Scientist: The target is a DUF3969 family protein from Eubacteriales, possibly just one domain of it.

Target sequence: MFMNFLDNIISENEEKILLINIVGVLETLRKGNLSINEAEKFLFSPYFINKLKRGDCNYEIIDILERGCELEDIASLLPQNLEKNIMELKEQALKVIKKYPKFENKFWV

Starting nanobody, numbered sequentially: QVQLQESGGGLVQPGGSLRLSCAASGSIISKYMTGWYRQPPGKQREWVATILRSGSAQYADSVKGRFAISRDNAKNTVYLQMNDLKPEDTAVYYCNAVRRGTQSWGQGTQVTVSS

Predicted structure:
Amino acid sequence: MFMNFLDNIISENEEKILLINIVGVLETLRKGNLSINEAEKFLFSPYFINKLKRGDCNYEIIDILERGCELEDIASLLPQNLEKNIMELKEQALKVIKKYPKFENKFWV
Amino acid sequence: QVQLQESGGGLVQPGGSLRLSCAASGSIISKYMTGWYRQPPGKQREWVATILRSGSAQYADSVKGRFAISRDNAKNTVYLQMNDLKPEDTAVYYCNAVRRGTQSWGQGTQVTVSS
């Protein structure tokens, strides 16, 4: 059980991996293969965001996650705007990823 | 809890302009998704415009290009600039603020567009 980024300063590689997961969650949500409730359990929760702040996570990632917490409100009140807002947030996350260096090591091995 | 008070409504001729204000108290308005809704006489309340916490503005098709939503953090106020007003814009306009699933509403301000 090594969830180290929750209790330590988060590395650039861990931040890049988090951003990739954010993009994946947003696209899965847009396609209807993930509910907003599931996305909140995975990434878009105040509890998770506060742990990342303790680890000095990049504020650009924090901003994206906090905006992700707005998606349920948009779905409830302005459902016709939901897809546009998911797309804009995904684009924001993709722009932030470009600022990160290439992975230098094999990750899954 | 945020409290909201609208102002700026009134009687205006077609083609005229009005600026509505939504003054917030009890909390910082920039922490909320805020917006304007309107209820025309005898009709259901409808969405008009929203400003996200990011400052991004979104509009109903019927008001795009004529209305502009903005936020002044120093005054803790959200505005709706309404230009080129038409008789179908006649309604009670309501401000709302949303945070973490909880909504707060103002009392409404009457806008009447008539010659």

Colleague: Every structure here is modeled, and every verdict on binding is a prediction drawn from that model, not a measurement.

Scientist: The first variant is M33->L + G101->Y. The binder's M33, in CDR1, rests against the target's D73, and G101, in CDR3, hydrogen-bonds to D73 through its backbone. What happens?

Colleague: It scores below the starting design, our reference, and has no reliable pose. Branched leucine or bulky tyrosine may crowd D73, but their effects can't be separated.

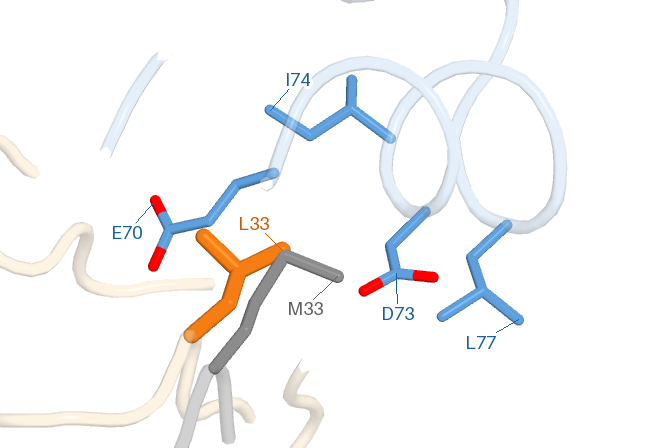
M33->L near target E70, D73, I74 and L77, with the old side chain gray, the new one orange and target residues blue. Throughout, dashed lines are the polar contacts of just the one model drawn; the description keeps to bonds found in a majority of the models.

Scientist: What about S54->R, in CDR2? The serine lies against the target's R67.

Colleague: It ranks about level, so the reference stays. The arginine forms salt bridges with target D63 and E66 but sits near the positive R67, so attraction and repulsion may cancel.

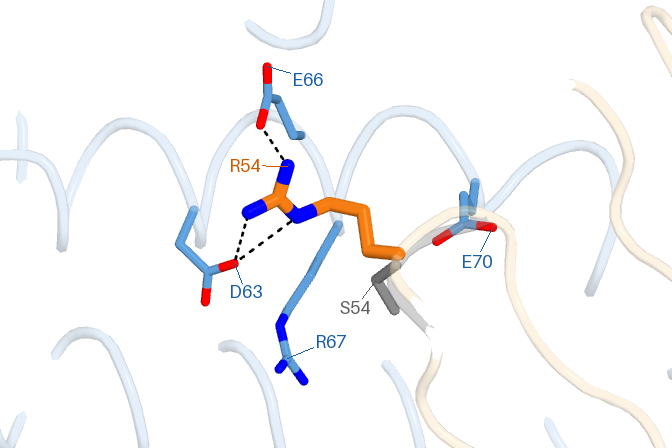
S54->R near target D63, E66, R67 and E70, with the old binder overlaid on the new pose.

Scientist: Next is L52->T + R100->M. L52, in CDR2, grazes target E70, I74 and N85, while R100, in CDR3, brushes D73.

Colleague: That is predicted to bind far worse, and the model can't place it with confidence. Such light contacts don't explain the drop, though losing leucine's hydrophobic bulk or arginine's charge could contribute.

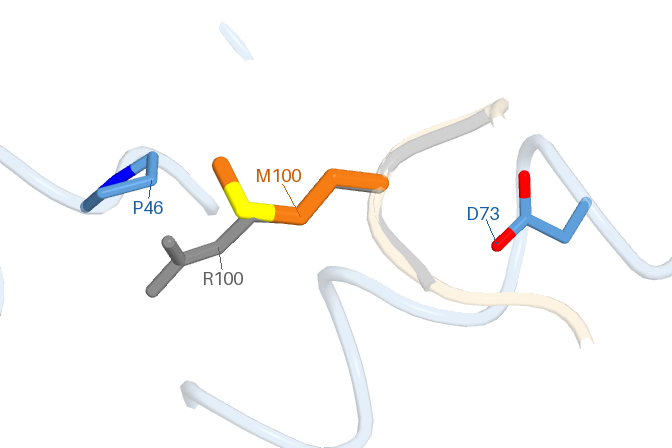
R100->M near target P46 and D73, overlaid on the earlier design's pose.

Scientist: And R53->D + R100->Y? Besides R100's light touch on D73, CDR2's R53 lies along target E70, forms a salt bridge with it and hydrogen-bonds to the backbone of E66.

Colleague: It underperforms badly in silico, with no dependable pose. Two positive charges go and a negative one arrives beside an acidic surface, so repulsion is plausible, although neither substitution is isolated.

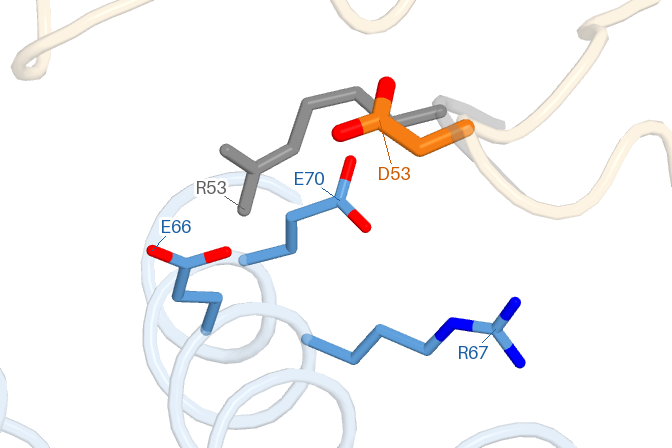
R53->D near target E66, R67 and E70, overlaid on the earlier design's pose.

Scientist: How does T50->S do? This CDR2 threonine sits against the target's L78.

Colleague: It scores about the same and isn't kept. Without the methyl group, serine hardly reaches L78, suggesting that this contact contributes little here.

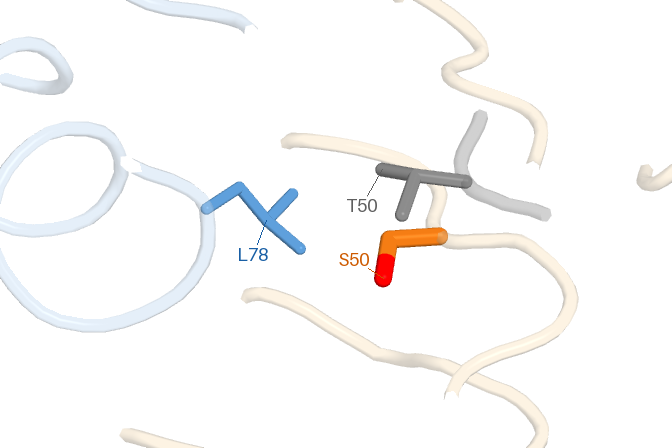
T50->S beside target L78.

Scientist: Now R53->Y alone, replacing the arginine that holds target E70 and the E66 backbone.

Colleague: It is expected to be a weaker binder, and its pose is uncertain. A rigid aromatic ring may fit poorly beside E70, where the slender arginine could bend to make polar contacts.

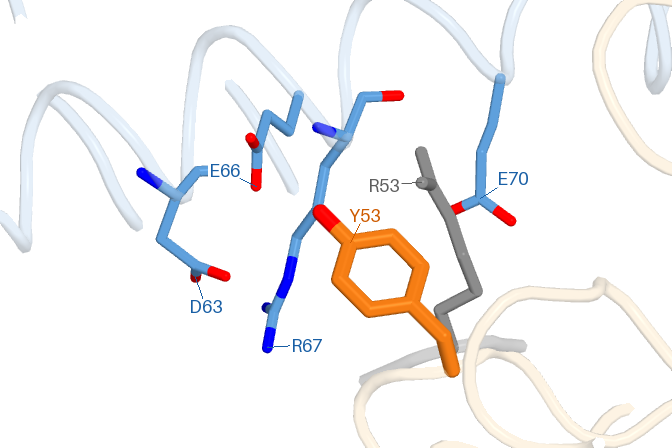
R53->Y near target D63, E66, R67 and E70, overlaid on the earlier design's pose.

Scientist: Take M33->I + Q58->D. M33 meets target D73, and CDR2's Q58 hydrogen-bonds to target N81 and N85.

Colleague: The pair ranks lower, without a trustworthy pose. Aspartate may be too short to reach both asparagines, or isoleucine too stiff to stand in for methionine.

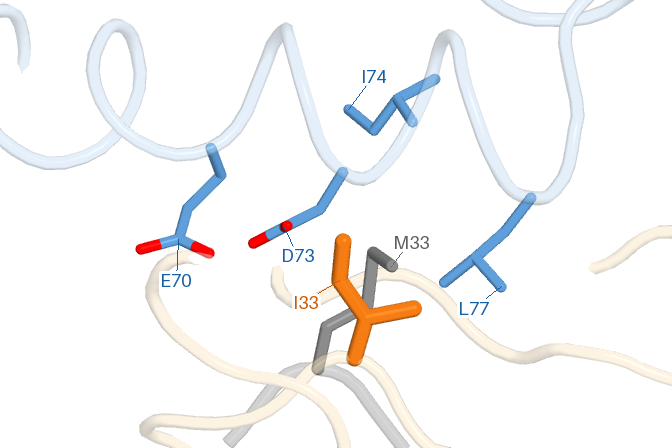
M33->I near target E70, D73, I74 and L77.

Scientist: What of S56->I? That CDR2 serine has no consistent contact with the target.

Colleague: It outperforms the reference in silico and takes its place. Isoleucine settles against target R67, probably using the hydrocarbon stretch of that side chain as a packing surface.

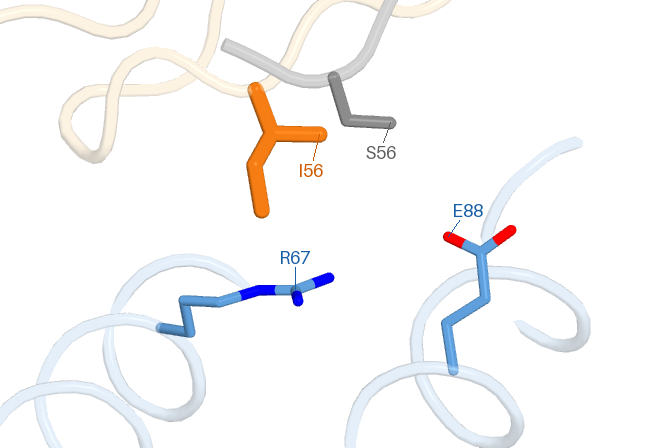
S56->I near target R67 and E88.

Scientist: Then L52->F + S54->R. In this reference, L52 leans on target E70, and S54 only skims R67 and E70.

Colleague: This variant is predicted to bind worse. Phenylalanine contacts E70 and I74, and arginine again pairs with target D63 and E66. Since S54->R was neutral earlier, I suspect the ring, though the background has changed and the contacts show no obvious fault.

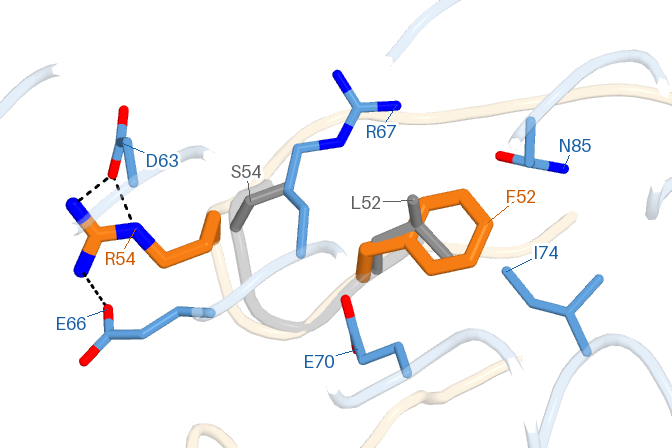
L52->F + S54->R near target D63, E66, R67, E70, I74 and N85.

Scientist: And L52->N by itself, changing the leucine that lies on target E70?

Colleague: It scores far below the reference, and no convincing pose emerges. Asparagine is close to leucine in size but polar, which suggests that this spot near target I74 needs a hydrophobic side chain.

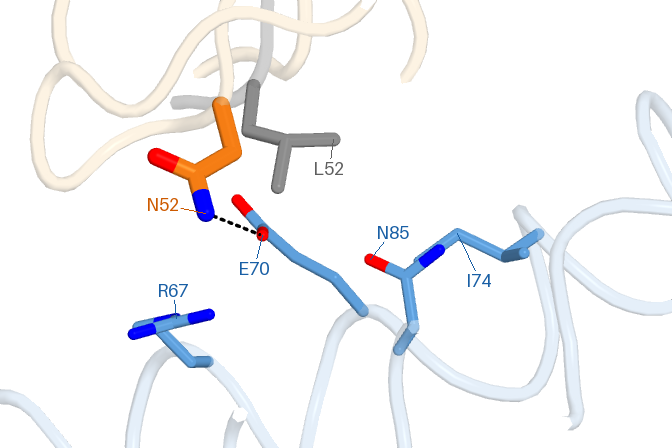
L52->N near target R67, E70, I74 and N85.

Scientist: How about L52->W + S54->I, again replacing the leucine on target E70 and the serine skimming R67 and E70?

Colleague: It ranks lower. Tryptophan spreads across target R67, E70, I74 and N85, while I54 contacts R67 and makes a backbone hydrogen bond to E70. Binder M33 also reaches E70, but T50 loses target L78 and Q58 its bond to N81. The added bulk may lever that side of the interface away.

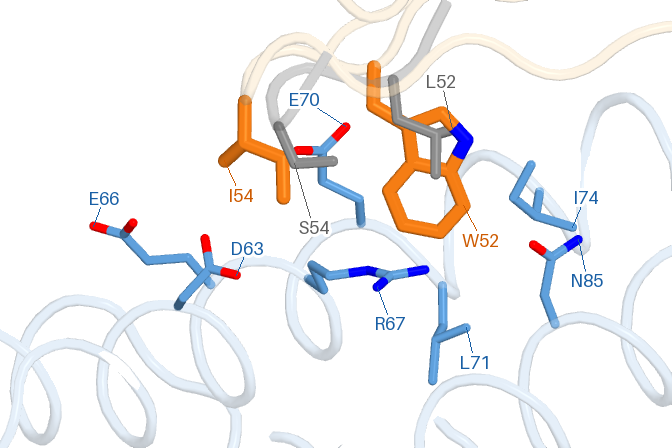
L52->W + S54->I near target R67, E70, I74 and N85.

Scientist: Next, R53->S + R100->G. R53 has a salt bridge, packing and a backbone hydrogen bond with target E70, and R100's backbone now bonds to D73.

Colleague: This is expected to be a stronger binder and becomes the reference. Both backbone bonds survive, and serine adds its own hydrogen bond to E70, so the salt bridge appears dispensable. Smaller residues may let the loops seat more comfortably, but the credit belongs to the pair.

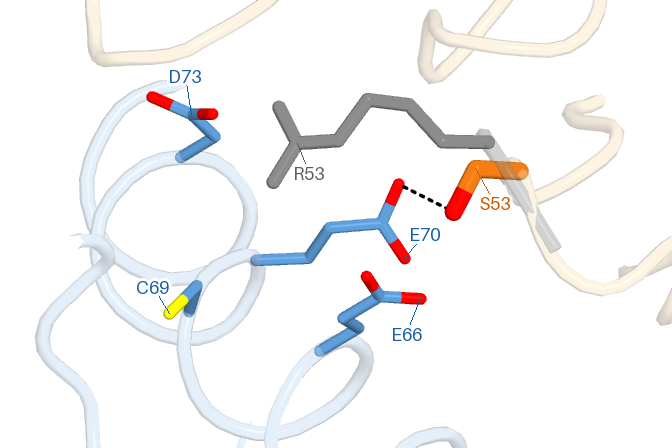
R53->S near target E66, C69, E70 and D73.

Scientist: What does V98->Y do? The CDR3 valine rests on target D73 and L77.

Colleague: It scores above the reference and is carried forward. Tyrosine covers both residues plus S76, and binder M33 gains contact with target E70, L77 and L78. That broader packing seems to outweigh losing G101's bond to D73 and binder Q103's contact with L77.

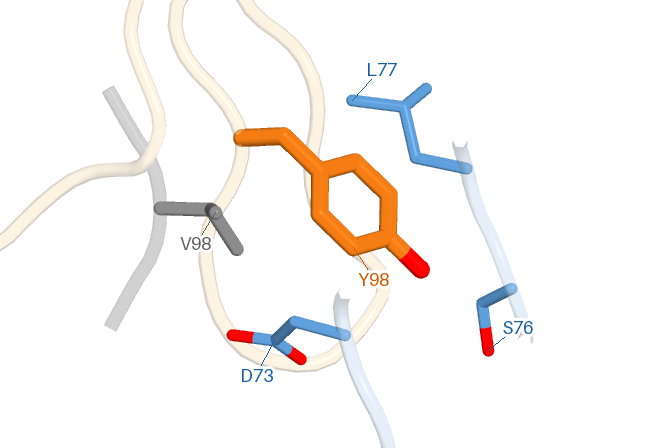
V98->Y near target D73, S76 and L77.

Scientist: Consider T50->S + G101->H. T50 sits against target L78, and G101 now only brushes D73.

Colleague: It underperforms in silico. Histidine hydrogen-bonds to target E72 and binder S54 to E70, but S50 barely reaches L78, M33 loses E70 and L78, and L52 comes off E70. With T50->S neutral before, histidine is the likelier cause, perhaps by displacing the loops.

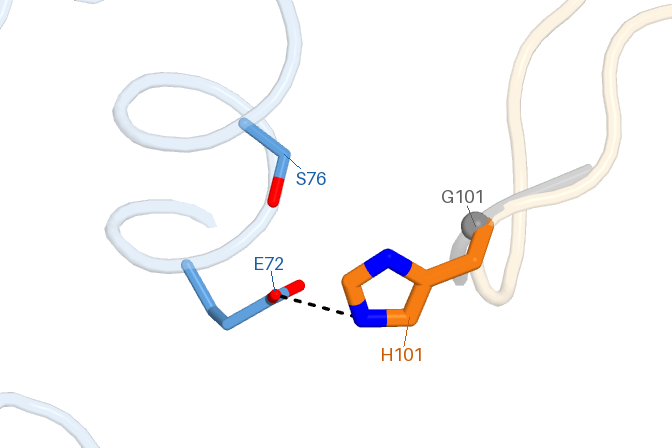
G101->H near target E72 and S76.

Scientist: Now Y98->S + G100->F. Y98 covers target D73, S76 and L77, and G100 bonds to D73 through its backbone.

Colleague: The variant is predicted to bind better, making it the new reference. S98 hydrogen-bonds to D73, while F100 keeps the backbone bond and reaches target P46. Binder R99 and M33 gain backbone bonds to D73 and E70 respectively, though M33 loses L78. The serine may help anchor the loop while the ring covers a hydrophobic patch, but neither is tested alone.

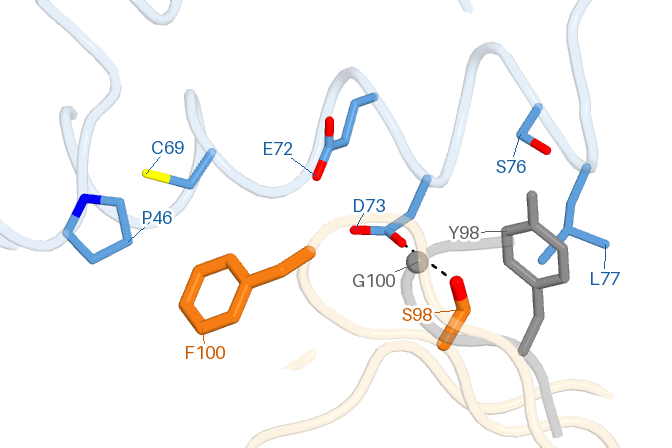
Y98->S + G100->F near target P46, E72, D73, S76 and L77.

Scientist: And Q58->E + S98->G? Q58 hydrogen-bonds to target N81 and N85, and S98 to D73.

Colleague: It ranks far lower. Glutamate keeps both bonds and forms a salt bridge with target K84, but lies near the negative E88. Glycine gives up the bond to D73, and M33 loses its backbone bond to E70. Either repulsion or a looser CDR3 could be responsible.

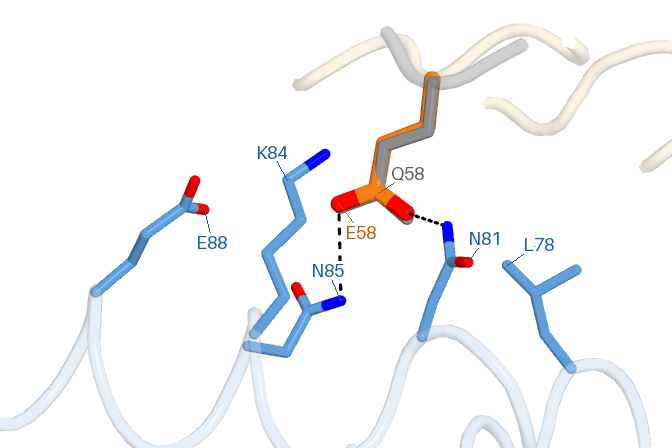
Q58->E near target N81, K84, N85 and E88.

Scientist: What about S98->D + F100->L? Both residues bond to target D73, and F100 also lies on P46.

Colleague: It is expected to be a much weaker binder, with no reliable pose. Aspartate would put a negative charge against D73 where a hydrogen-bond donor sat, and leucine may cover P46 less well.

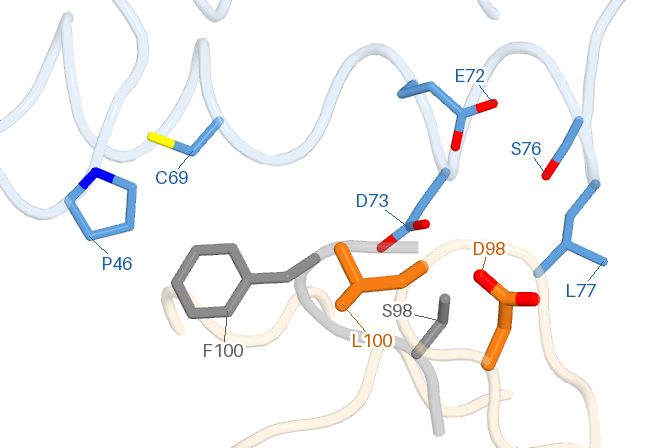
S98->D + F100->L near target P46, E72, D73 and S76.

Scientist: How does L52->H fare? The leucine now nestles against target E70 and I74.

Colleague: It scores far below the reference. Histidine hydrogen-bonds to E70 but leaves I74. Although I56 regains target R67, S54 loses it, T50 loses L78, and M33 loses its backbone bond to E70. A polar bond apparently can't replace leucine's hydrophobic fit.

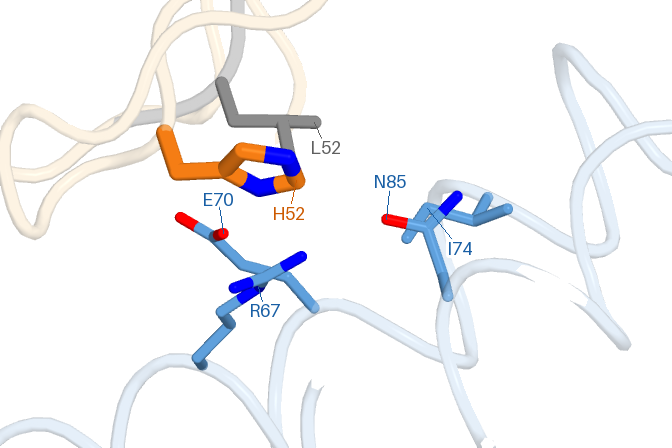
L52->H near target R67, E70, I74 and N85.

Scientist: Then S53->T + G101->P. S53 bonds to target E70 through both side chain and backbone, and G101's backbone bonds to D73 again.

Colleague: This is predicted to bind worse. Threonine keeps both bonds and adds packing on E70, but proline has no lasting target contact, and F100 shifts from target P46 to E72. Proline lacks a backbone NH and restricts the loop, so it is the likelier cause, though not an isolated one.

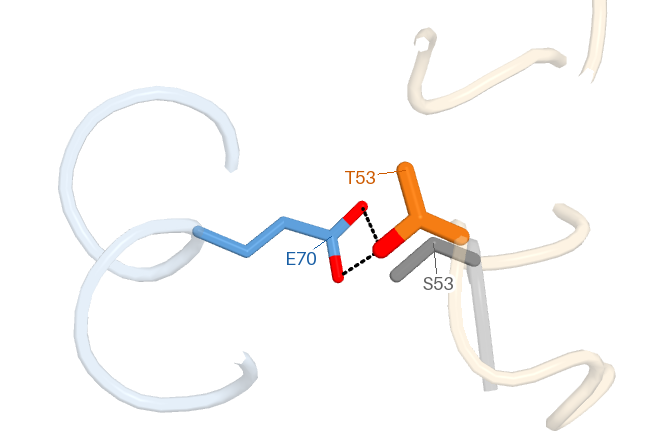
S53->T beside target E70.

Scientist: Which design comes out best overall?

Colleague: The reference carrying R53->S + S56->I + V98->S + R100->F. It ranks far higher than the start, with a confidently predicted interface, although I56's contact with target R67 comes and goes between models.

Final sequence: QVQLQESGGGLVQPGGSLRLSCAASGSIISKYMTGWYRQPPGKQREWVATILSSGIAQYADSVKGRFAISRDNAKNTVYLQMNDLKPEDTAVYYCNASRFGTQSWGQGTQVTVSS

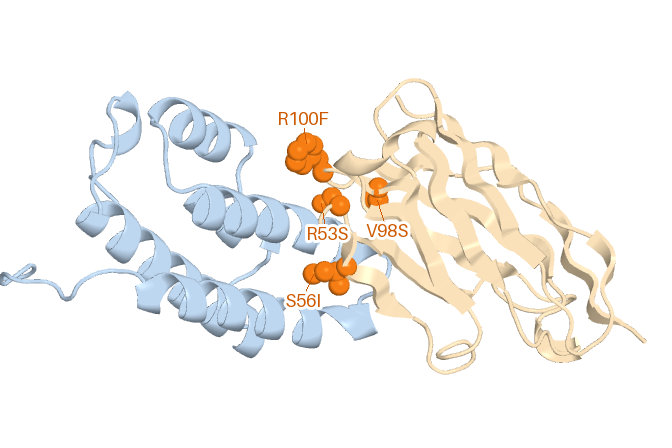
The whole final complex, with the target pale blue, the binder pale orange and side chains that differ from the start as orange spheres.

Scientist: So what does this target want from a binder?

Colleague: The predictions favor hydrogen bonds to its helical E70 and D73, surrounded by well-fitted hydrophobic packing. On the binder, that means a small hydroxyl at 53 for E70, and serine at 98 with the backbone of 99 to 101 for D73. Phenylalanine at 100, paired with that serine, covers target P46.

They also favor leucine at 52 against target E70 and I74, flexible methionine at 33 across E70 to L77, and isoleucine at 56 near R67. Framework W47 packs against target L78 and N81, and neutral Q58 bonds to N81 and N85.

Avoid polar or aromatic residues at 52 and tyrosine at 53. Be wary of acids at 53, 58 or 98 and of replacing G101, though those were only tried in pairs. Extra salt bridges bring no predicted gain here, and added contacts count for little when they unsettle existing ones.